# Substitutions in an antibody Fv against a Streptomyces protein

The target was a carboxypeptidase regulatory-like domain-containing protein from Streptomyces.

Target sequence: MADEIGAEALIIRGRVRDSLGVALPRAVVTLSGAGGGRHLVKTRSAEDGGFTVIAPTHGEYLLAAFSPQLGSQSVAVRLDGRPVEVEFHIDVPGVPGVVPET

Starting Fv, numbered sequentially along each chain: VH: QVQLQQSGPRLVRPSQTLSLTCAISGDSISNTRSIWSWIRQSPSRGLEWLGRTRLYRRWLNDYAVSVKSRITVNPDTSRNQFTLQLNSVTPEDTALYYCARAAFDSSYNYEGFAYWGQGTLVTVSS VL: QSALTQPASVSGSPGQSITISCTGTSSDVEDFDFLSWYQQHPDKAPKVLLYEVTERRSGVSSRFSGSKSGNTASLTISGLQAEDQADYHCSSFGNHRYIVFGGGTKLTVL

Every structure and binding effect described here was a computational prediction, not a measurement.

## Step 1: glutamate in place of VH Leu60

From what the model said, glutamate in place of VH Leu60 likely diminished binding greatly. The leucine, in CDR-H2, had rested against the target's Val92 and Pro93, and without it the Fv could not be placed reliably on the target. A carboxylate is costly to strip of water, and these nonpolar residues probably offered nothing in return. The starting Fv remained the template, the best design so far and the basis for the next substitution.

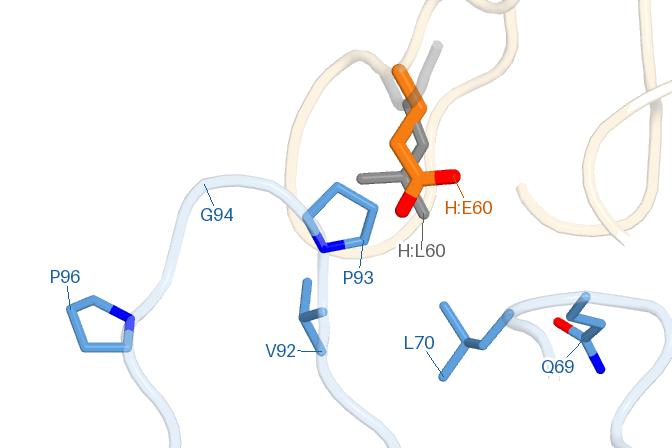
Glutamate (orange) in place of VH Leu60 (gray), with target residues including Val92 and Pro93 in blue. These views use one predicted model apiece and draw its polar contacts as dashes; only those that persist from model to model count as bonds in the text.

## Step 2: asparagine in place of VH Tyr56

For the variant with asparagine in place of VH Tyr56, predicted affinity fell far below the template's. This CDR-H2 tyrosine had hydrogen-bonded to target Asp18 while lying against that residue, Leu24, Gln69 and Leu70. The variant gave no trustworthy bound arrangement. Asparagine can form hydrogen bonds too, but it presumably lacked the ring's reach and broad surface. Tyrosine was kept.

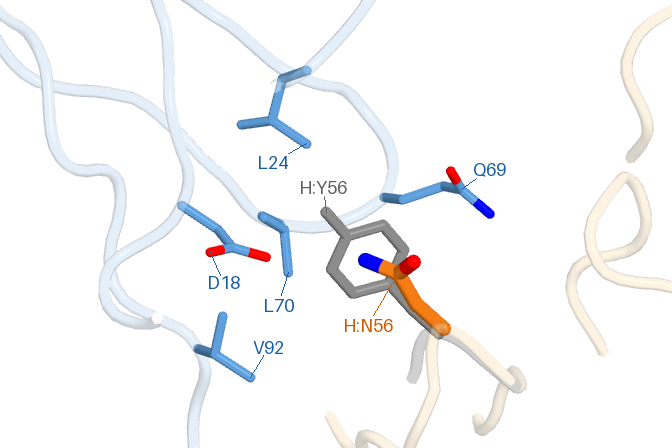
Asparagine in place of VH Tyr56, overlaid on the template's complex near target Asp18, Leu24, Gln69 and Leu70.

## Step 3: alanine in place of VH Arg54, glutamine in place of VH Tyr108

When we introduced alanine in place of VH Arg54 and glutamine in place of VH Tyr108, we saw steady predicted binding. In CDR-H2, alanine gave up arginine's hydrogen bond to the backbone of target Gln69. In CDR-H3, glutamine kept tyrosine's contact with target Arg26 and added Pro25. Meanwhile VL Glu30 gained a salt bridge to target Arg38, and VL Asp31 a backbone hydrogen bond with target Lys42. Gains may have offset losses, and neither substitution was adopted.

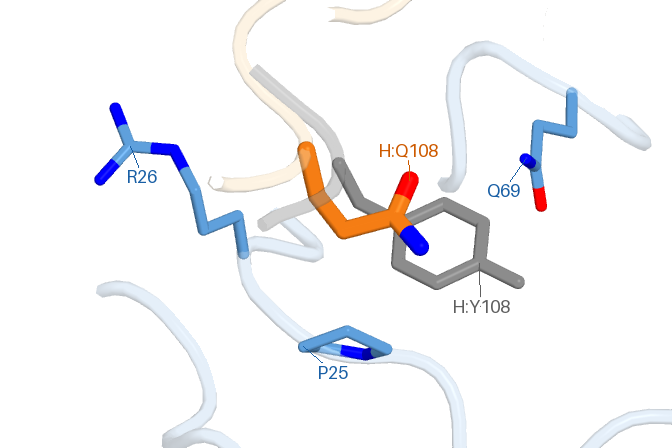
Glutamine in place of VH Tyr108 near target Pro25 and Arg26, with the template overlaid on the new complex.

## Step 4: glycine in place of VH Ser107

Glycine in place of VH Ser107 was expected to leave the strength of the complex about unchanged. Both residues only grazed target Arg26 from CDR-H3, which suggested that the serine hydroxyl contributed little. A new contact between VH Arg58 and target Gly94 brought no evident benefit, and serine stayed.

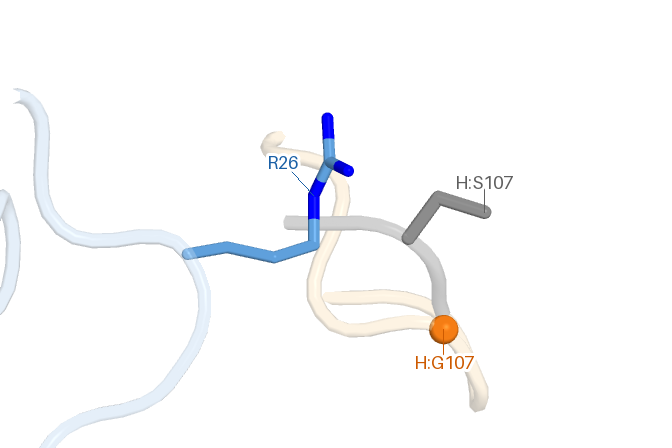
Glycine in place of VH Ser107, beside target Arg26.

## Step 5: lysine in place of VL Arg97

According to the model, lysine in place of VL Arg97 likely enhanced binding. The CDR-L3 arginine had leaned on target Leu70 and Pro93, whereas lysine merely brushed Leu70 and Gly71. Elsewhere, VH Tyr110 now met target Pro68, and VL Asp33 met target Val28. The slimmer side chain kept the positive charge and may have let other loops settle closer. This variant became the template.

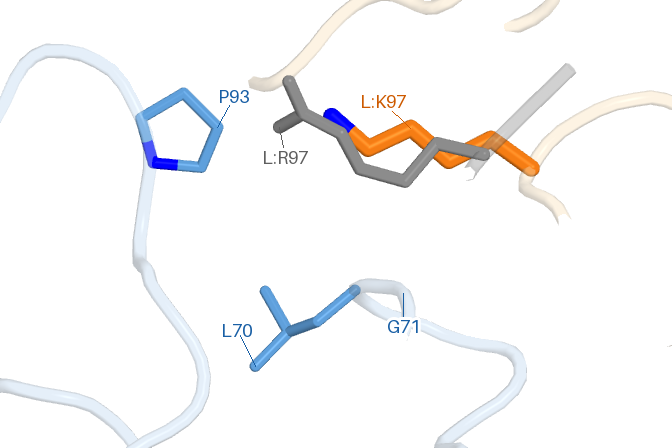
Lysine in place of VL Arg97, with target Leu70, Gly71 and Pro93.

## Step 6: phenylalanine in place of VL His96

With phenylalanine in place of VL His96, computed affinity fell relative to the template. The CDR-L3 histidine had only skimmed target Phe66, while phenylalanine pressed against Phe66, Ser67 and Pro68. The Fv shifted, bringing VL Phe32 onto target His39 and Phe66 but parting VH Phe104, VH Tyr110 and VL Asp33 from target Gln69, Pro68 and Val28, respectively. The local gain apparently cost more across the wider interface, so histidine was retained.

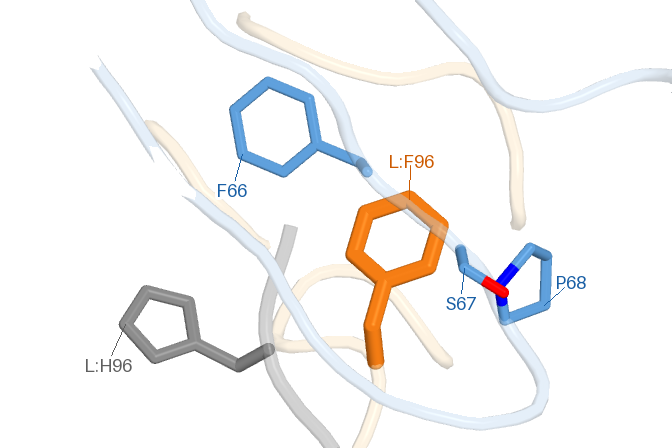
Phenylalanine in place of VL His96, with target Phe66, Ser67 and Pro68.

## Step 7: alanine in place of VH Phe104

Introducing alanine in place of VH Phe104 gave looser modelled binding. The CDR-H3 ring had covered target Pro68 and Gln69, but alanine made no lasting contact, and VL Asp33 also slipped off target Val28. Aromatic faces sit well against proline rings, and a methyl group was probably too small to stand in. The template kept phenylalanine.

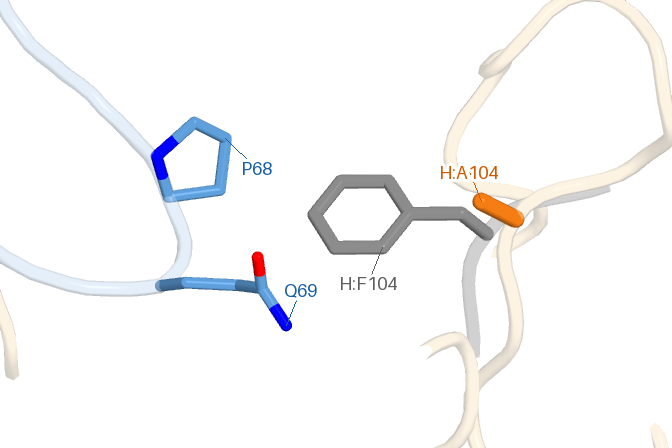
Alanine in place of VH Phe104, with target Pro68 and Gln69.

## Step 8: tyrosine in place of VH Arg57

Tyrosine in place of VH Arg57 was expected to strengthen the complex. The CDR-H2 arginine had formed a salt bridge with target Asp18 and lain along Leu20 and Val22. Tyrosine lost the bridge and contacted target Leu20 and Val92. A ring plausibly suited these aliphatic neighbours better, and salt bridges exposed to water are often worth little. The substitution joined VL Lys97 in the template.

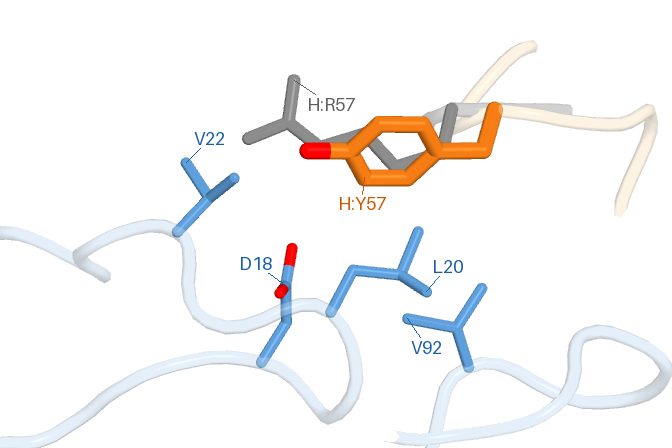
Tyrosine in place of VH Arg57, with target Asp18, Leu20, Val22 and Val92.

## Step 9: tyrosine in place of VH Arg54, glycine in place of VL Lys97

By the model's account, tyrosine in place of VH Arg54 with glycine in place of VL Lys97 likely diminished binding greatly. Tyrosine preserved the hydrogen bond to the backbone of target Gln69 and also lay against that residue. Lysine had lightly touched target Phe66, and glycine was just as loosely associated with Gly71.

VH Ile35 gained contact with target Gln69, and VH Arg52 and Tyr57 gained hydrogen bonds to the target, while VH Arg58 lost target Gly94 and VL Asp33 lost target Val28. These exchanges did not explain so large a drop. Glycine may have loosened CDR-L3, but neither substitution was tested alone. Both were dropped.

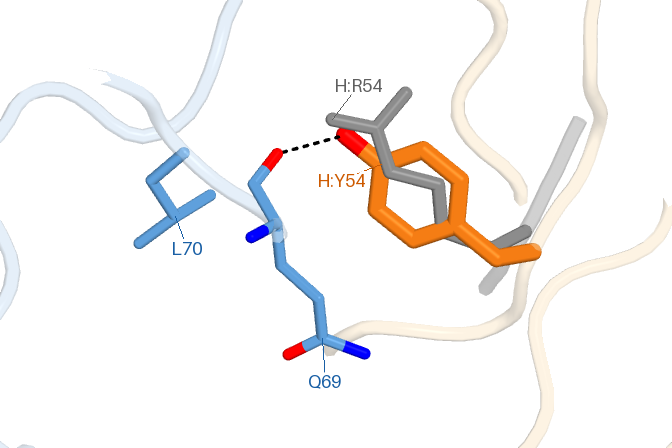
Tyrosine in place of VH Arg54, with target Gln69 and Leu70.

## Step 10: histidine in place of VL Phe93

For the variant with histidine in place of VL Phe93, predicted affinity fell. The CDR-L3 phenylalanine had spanned target Phe66 and Pro68. Histidine stayed on Pro68 and hydrogen-bonded to its backbone, but let go of Phe66. VL Phe32 reached target Val28 and Phe66, and VL Glu30 paired with target Arg38, while VL Asp33 left Val28. The smaller, more polar ring seemed a poorer match for this nonpolar patch and was not adopted.

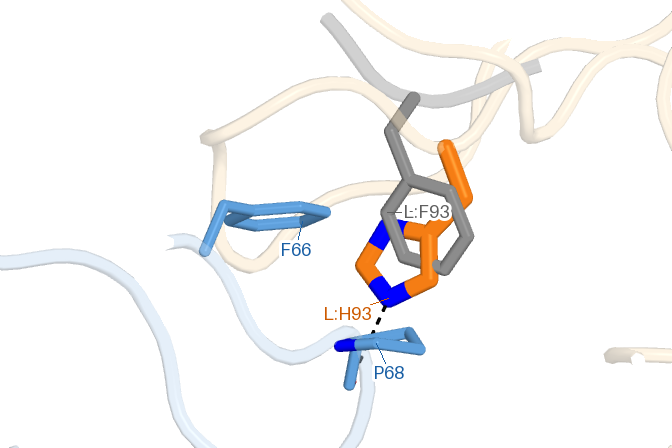
Histidine in place of VL Phe93, with target Phe66 and Pro68.

## Step 11: asparagine in place of VL Phe34

When we put asparagine in place of VL Phe34, we saw much looser predicted binding. From CDR-L1, phenylalanine had nestled among target Val28, Arg44, Phe66 and Pro68, and asparagine scarcely reached the last three. VL Phe32 gained target Phe66, but VL Phe93 lost it, and VL Asp33 lost target Val28. The ring probably both filled this patch and supported its neighbours, and it stayed in the template.

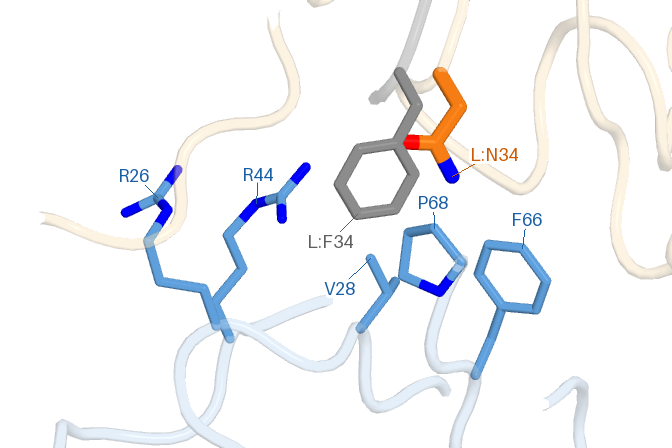
Asparagine in place of VL Phe34, with target Val28, Arg44, Phe66 and Pro68.

## Step 12: tryptophan in place of VL Phe93

Tryptophan in place of VL Phe93 was expected to weaken the complex severely. Like phenylalanine, it contacted target Phe66 and Pro68, but the Fv moved. VH Arg52 lost its hydrogen bond to the backbone of target Pro68, and VL Asp33 came away from target Val28. Together with the histidine result, this suggested a site suited to a nonpolar ring of limited size. Phenylalanine remained.

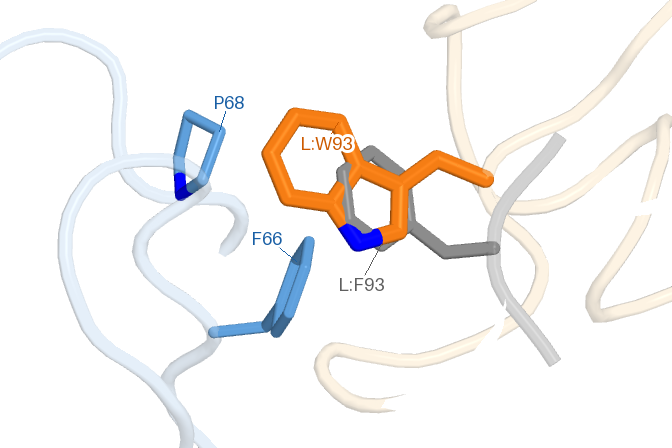
Tryptophan in place of VL Phe93, with target Phe66 and Pro68.

## Step 13: methionine in place of VL His96

From what the model said, methionine in place of VL His96 likely diminished binding sharply. In this template, histidine lay against target Phe66 and Ser72. Methionine engaged Phe66, Ser67, Pro68 and Gly71, and the Fv changed position. VL Phe32 gained target Phe66 as VL Phe93 lost it, and VL Asp33 lost target Val28. As with phenylalanine here, a more hydrophobic residue seemed to draw the Fv into a poorer overall fit. Histidine was kept.

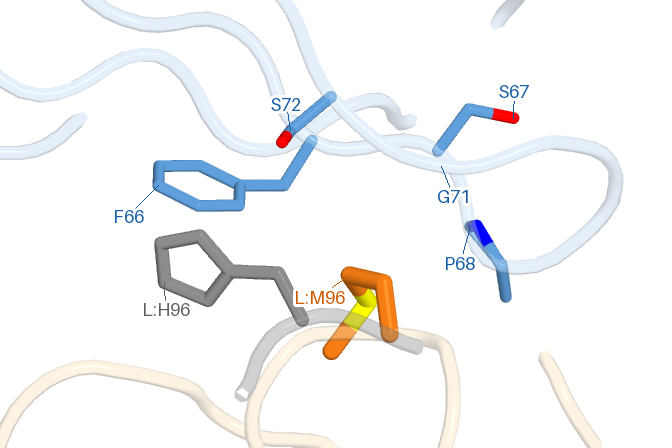
Methionine in place of VL His96, with target Phe66, Ser67, Pro68, Gly71 and Ser72.

## Step 14: tryptophan in place of VH Leu60, arginine in place of VH Phe104

With tryptophan in place of VH Leu60 and arginine in place of VH Phe104, computed affinity fell steeply. Tryptophan added target Val92 to leucine's contact with Pro93. Arginine exchanged the ring's cover of target Pro68 and Gln69 for a hydrogen bond to Gln69. New contacts formed with target Glu47, His39 and Val28, but VH Arg52, VH Tyr56 and VL Asp33 lost their respective links to target Pro68, Gln69 and Val28. Step 7 made the missing ring a suspect, although tryptophan's bulk could also have mattered. Neither substitution was carried forward.

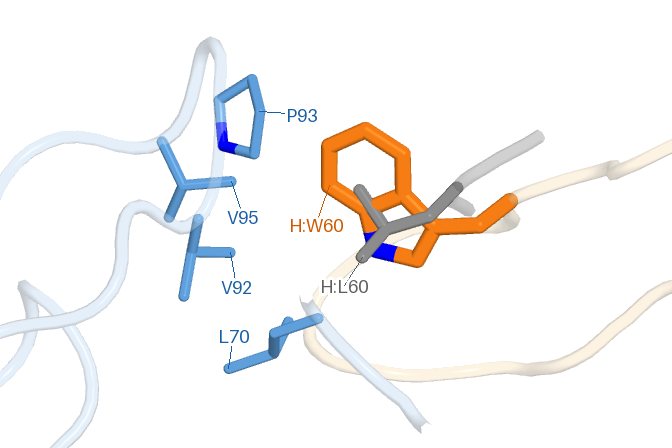
Tryptophan in place of VH Leu60, with target Leu70, Val92, Pro93 and Val95.

## Step 15: phenylalanine in place of VH Arg54, aspartate in place of VL Glu30

Introducing phenylalanine in place of VH Arg54 and aspartate in place of VL Glu30 gave tighter modelled binding. Phenylalanine rested on target Gln69, and VH Arg52 took over hydrogen bonding to that residue's backbone. In CDR-L1, the shorter aspartate gave up glutamate's hydrogen bond and close contact with target His39 and only grazed Val28. Covering target Gln69 while keeping its backbone bonded may have helped, but the credit could not be divided. Both substitutions entered the template.

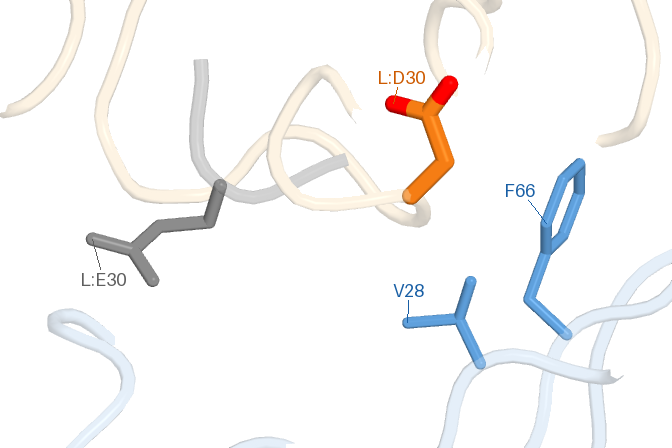
Aspartate in place of VL Glu30 near target Val28 and Phe66, with the previous template overlaid on the new complex.

## Step 16: tryptophan in place of VL Val29

Tryptophan in place of VL Val29 was expected to leave the complex about as strong as before. Neither residue made persistent contact with the target from this CDR-L1 position, so the added surface apparently found no partner. Valine stayed.

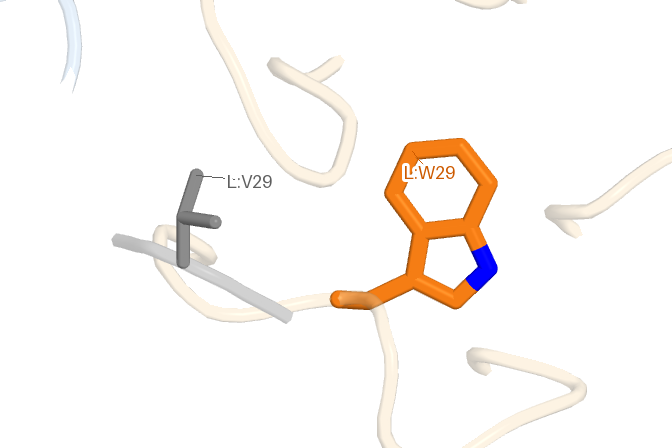
Tryptophan in place of VL Val29, with the template overlaid on the new complex and no target residue close enough to draw.

## Step 17: tyrosine in place of VL Ser26

According to the model, tyrosine in place of VL Ser26 likely had no real effect on binding. Serine had not engaged the target consistently, and neither did tyrosine. This part of CDR-L1 seemed to lie outside the interface, and the template was unchanged.

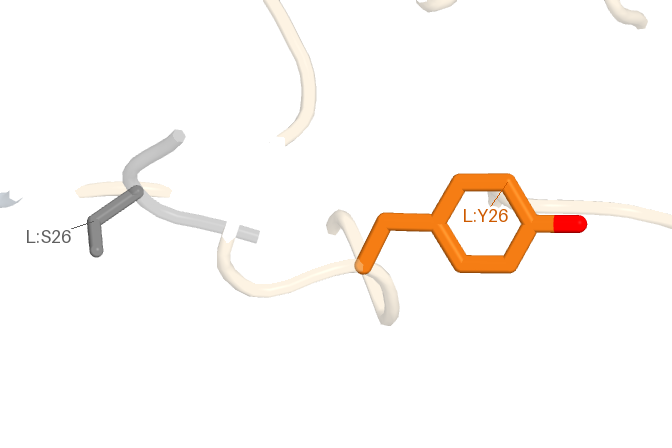
Tyrosine in place of VL Ser26, with the template overlaid on the new complex and no target residue within drawing range.

## Step 18: leucine in place of VH Phe54

For the variant with leucine in place of VH Phe54, predicted affinity stayed roughly level. Leucine lay against target Gln69 as phenylalanine had, suggesting that this CDR-H2 contact did not require an aromatic ring. The template kept phenylalanine.

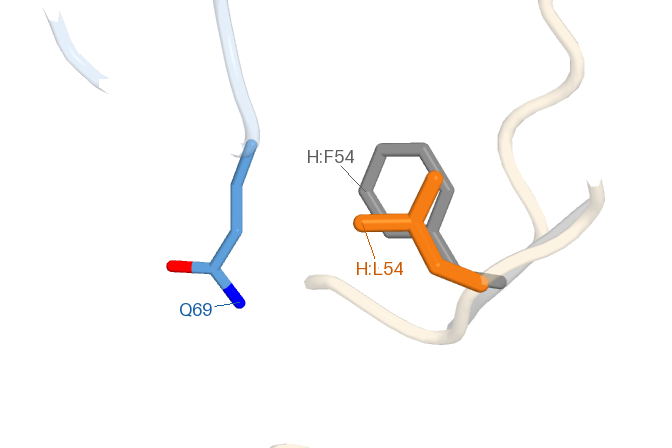
Leucine in place of VH Phe54, beside target Gln69.

## The resulting design

The best design overall carried phenylalanine in place of VH Arg54, tyrosine in place of VH Arg57, aspartate in place of VL Glu30 and lysine in place of VL Arg97. Its predicted binding was far better than the starting Fv's, and its interface was modelled with confidence.

Final Fv: VH: QVQLQQSGPRLVRPSQTLSLTCAISGDSISNTRSIWSWIRQSPSRGLEWLGRTFLYYRWLNDYAVSVKSRITVNPDTSRNQFTLQLNSVTPEDTALYYCARAAFDSSYNYEGFAYWGQGTLVTVSS VL: QSALTQPASVSGSPGQSITISCTGTSSDVDDFDFLSWYQQHPDKAPKVLLYEVTERRSGVSSRFSGSKSGNTASLTISGLQAEDQADYHCSSFGNHKYIVFGGGTKLTVL

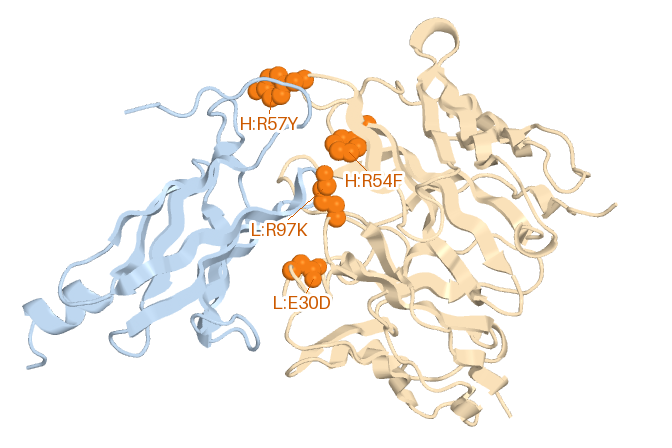
The whole final complex, with the target pale blue, the Fv pale orange and the substituted side chains as orange spheres.

## What this target wanted from a binder

The predictions favored nonpolar rings around target Phe66 and Pro68, supplied by VL Phe34, VL Phe93 and VH Phe104. In CDR-H2, they favored VH Tyr56, which combined a broad ring with a hydrogen bond to target Asp18, and the nonpolar VH Leu60 against target Pro93. Tyrosine was preferred to arginine at VH 57, beside target Leu20, and lysine to arginine at VL 97. Phenylalanine and leucine served about equally at VH 54.

Polar contacts completed the final model, although they were not tested by substitution. VH Arg52 bonded to the backbone of target Pro68 and Gln69, VL Asp33 paired with target Lys42, and VL Glu52 with target Arg26 and Arg44.

The predictions argued against small replacements for VH Tyr56, VH Phe104 or VL Phe34, and against a negative charge at VH 60. They also disfavored a larger or more polar ring at VL 93, and hydrophobic replacements for VL His96, which touched more of the target locally but displaced the Fv. Added bulk at VL 26 or 29, away from the interface, brought no predicted gain.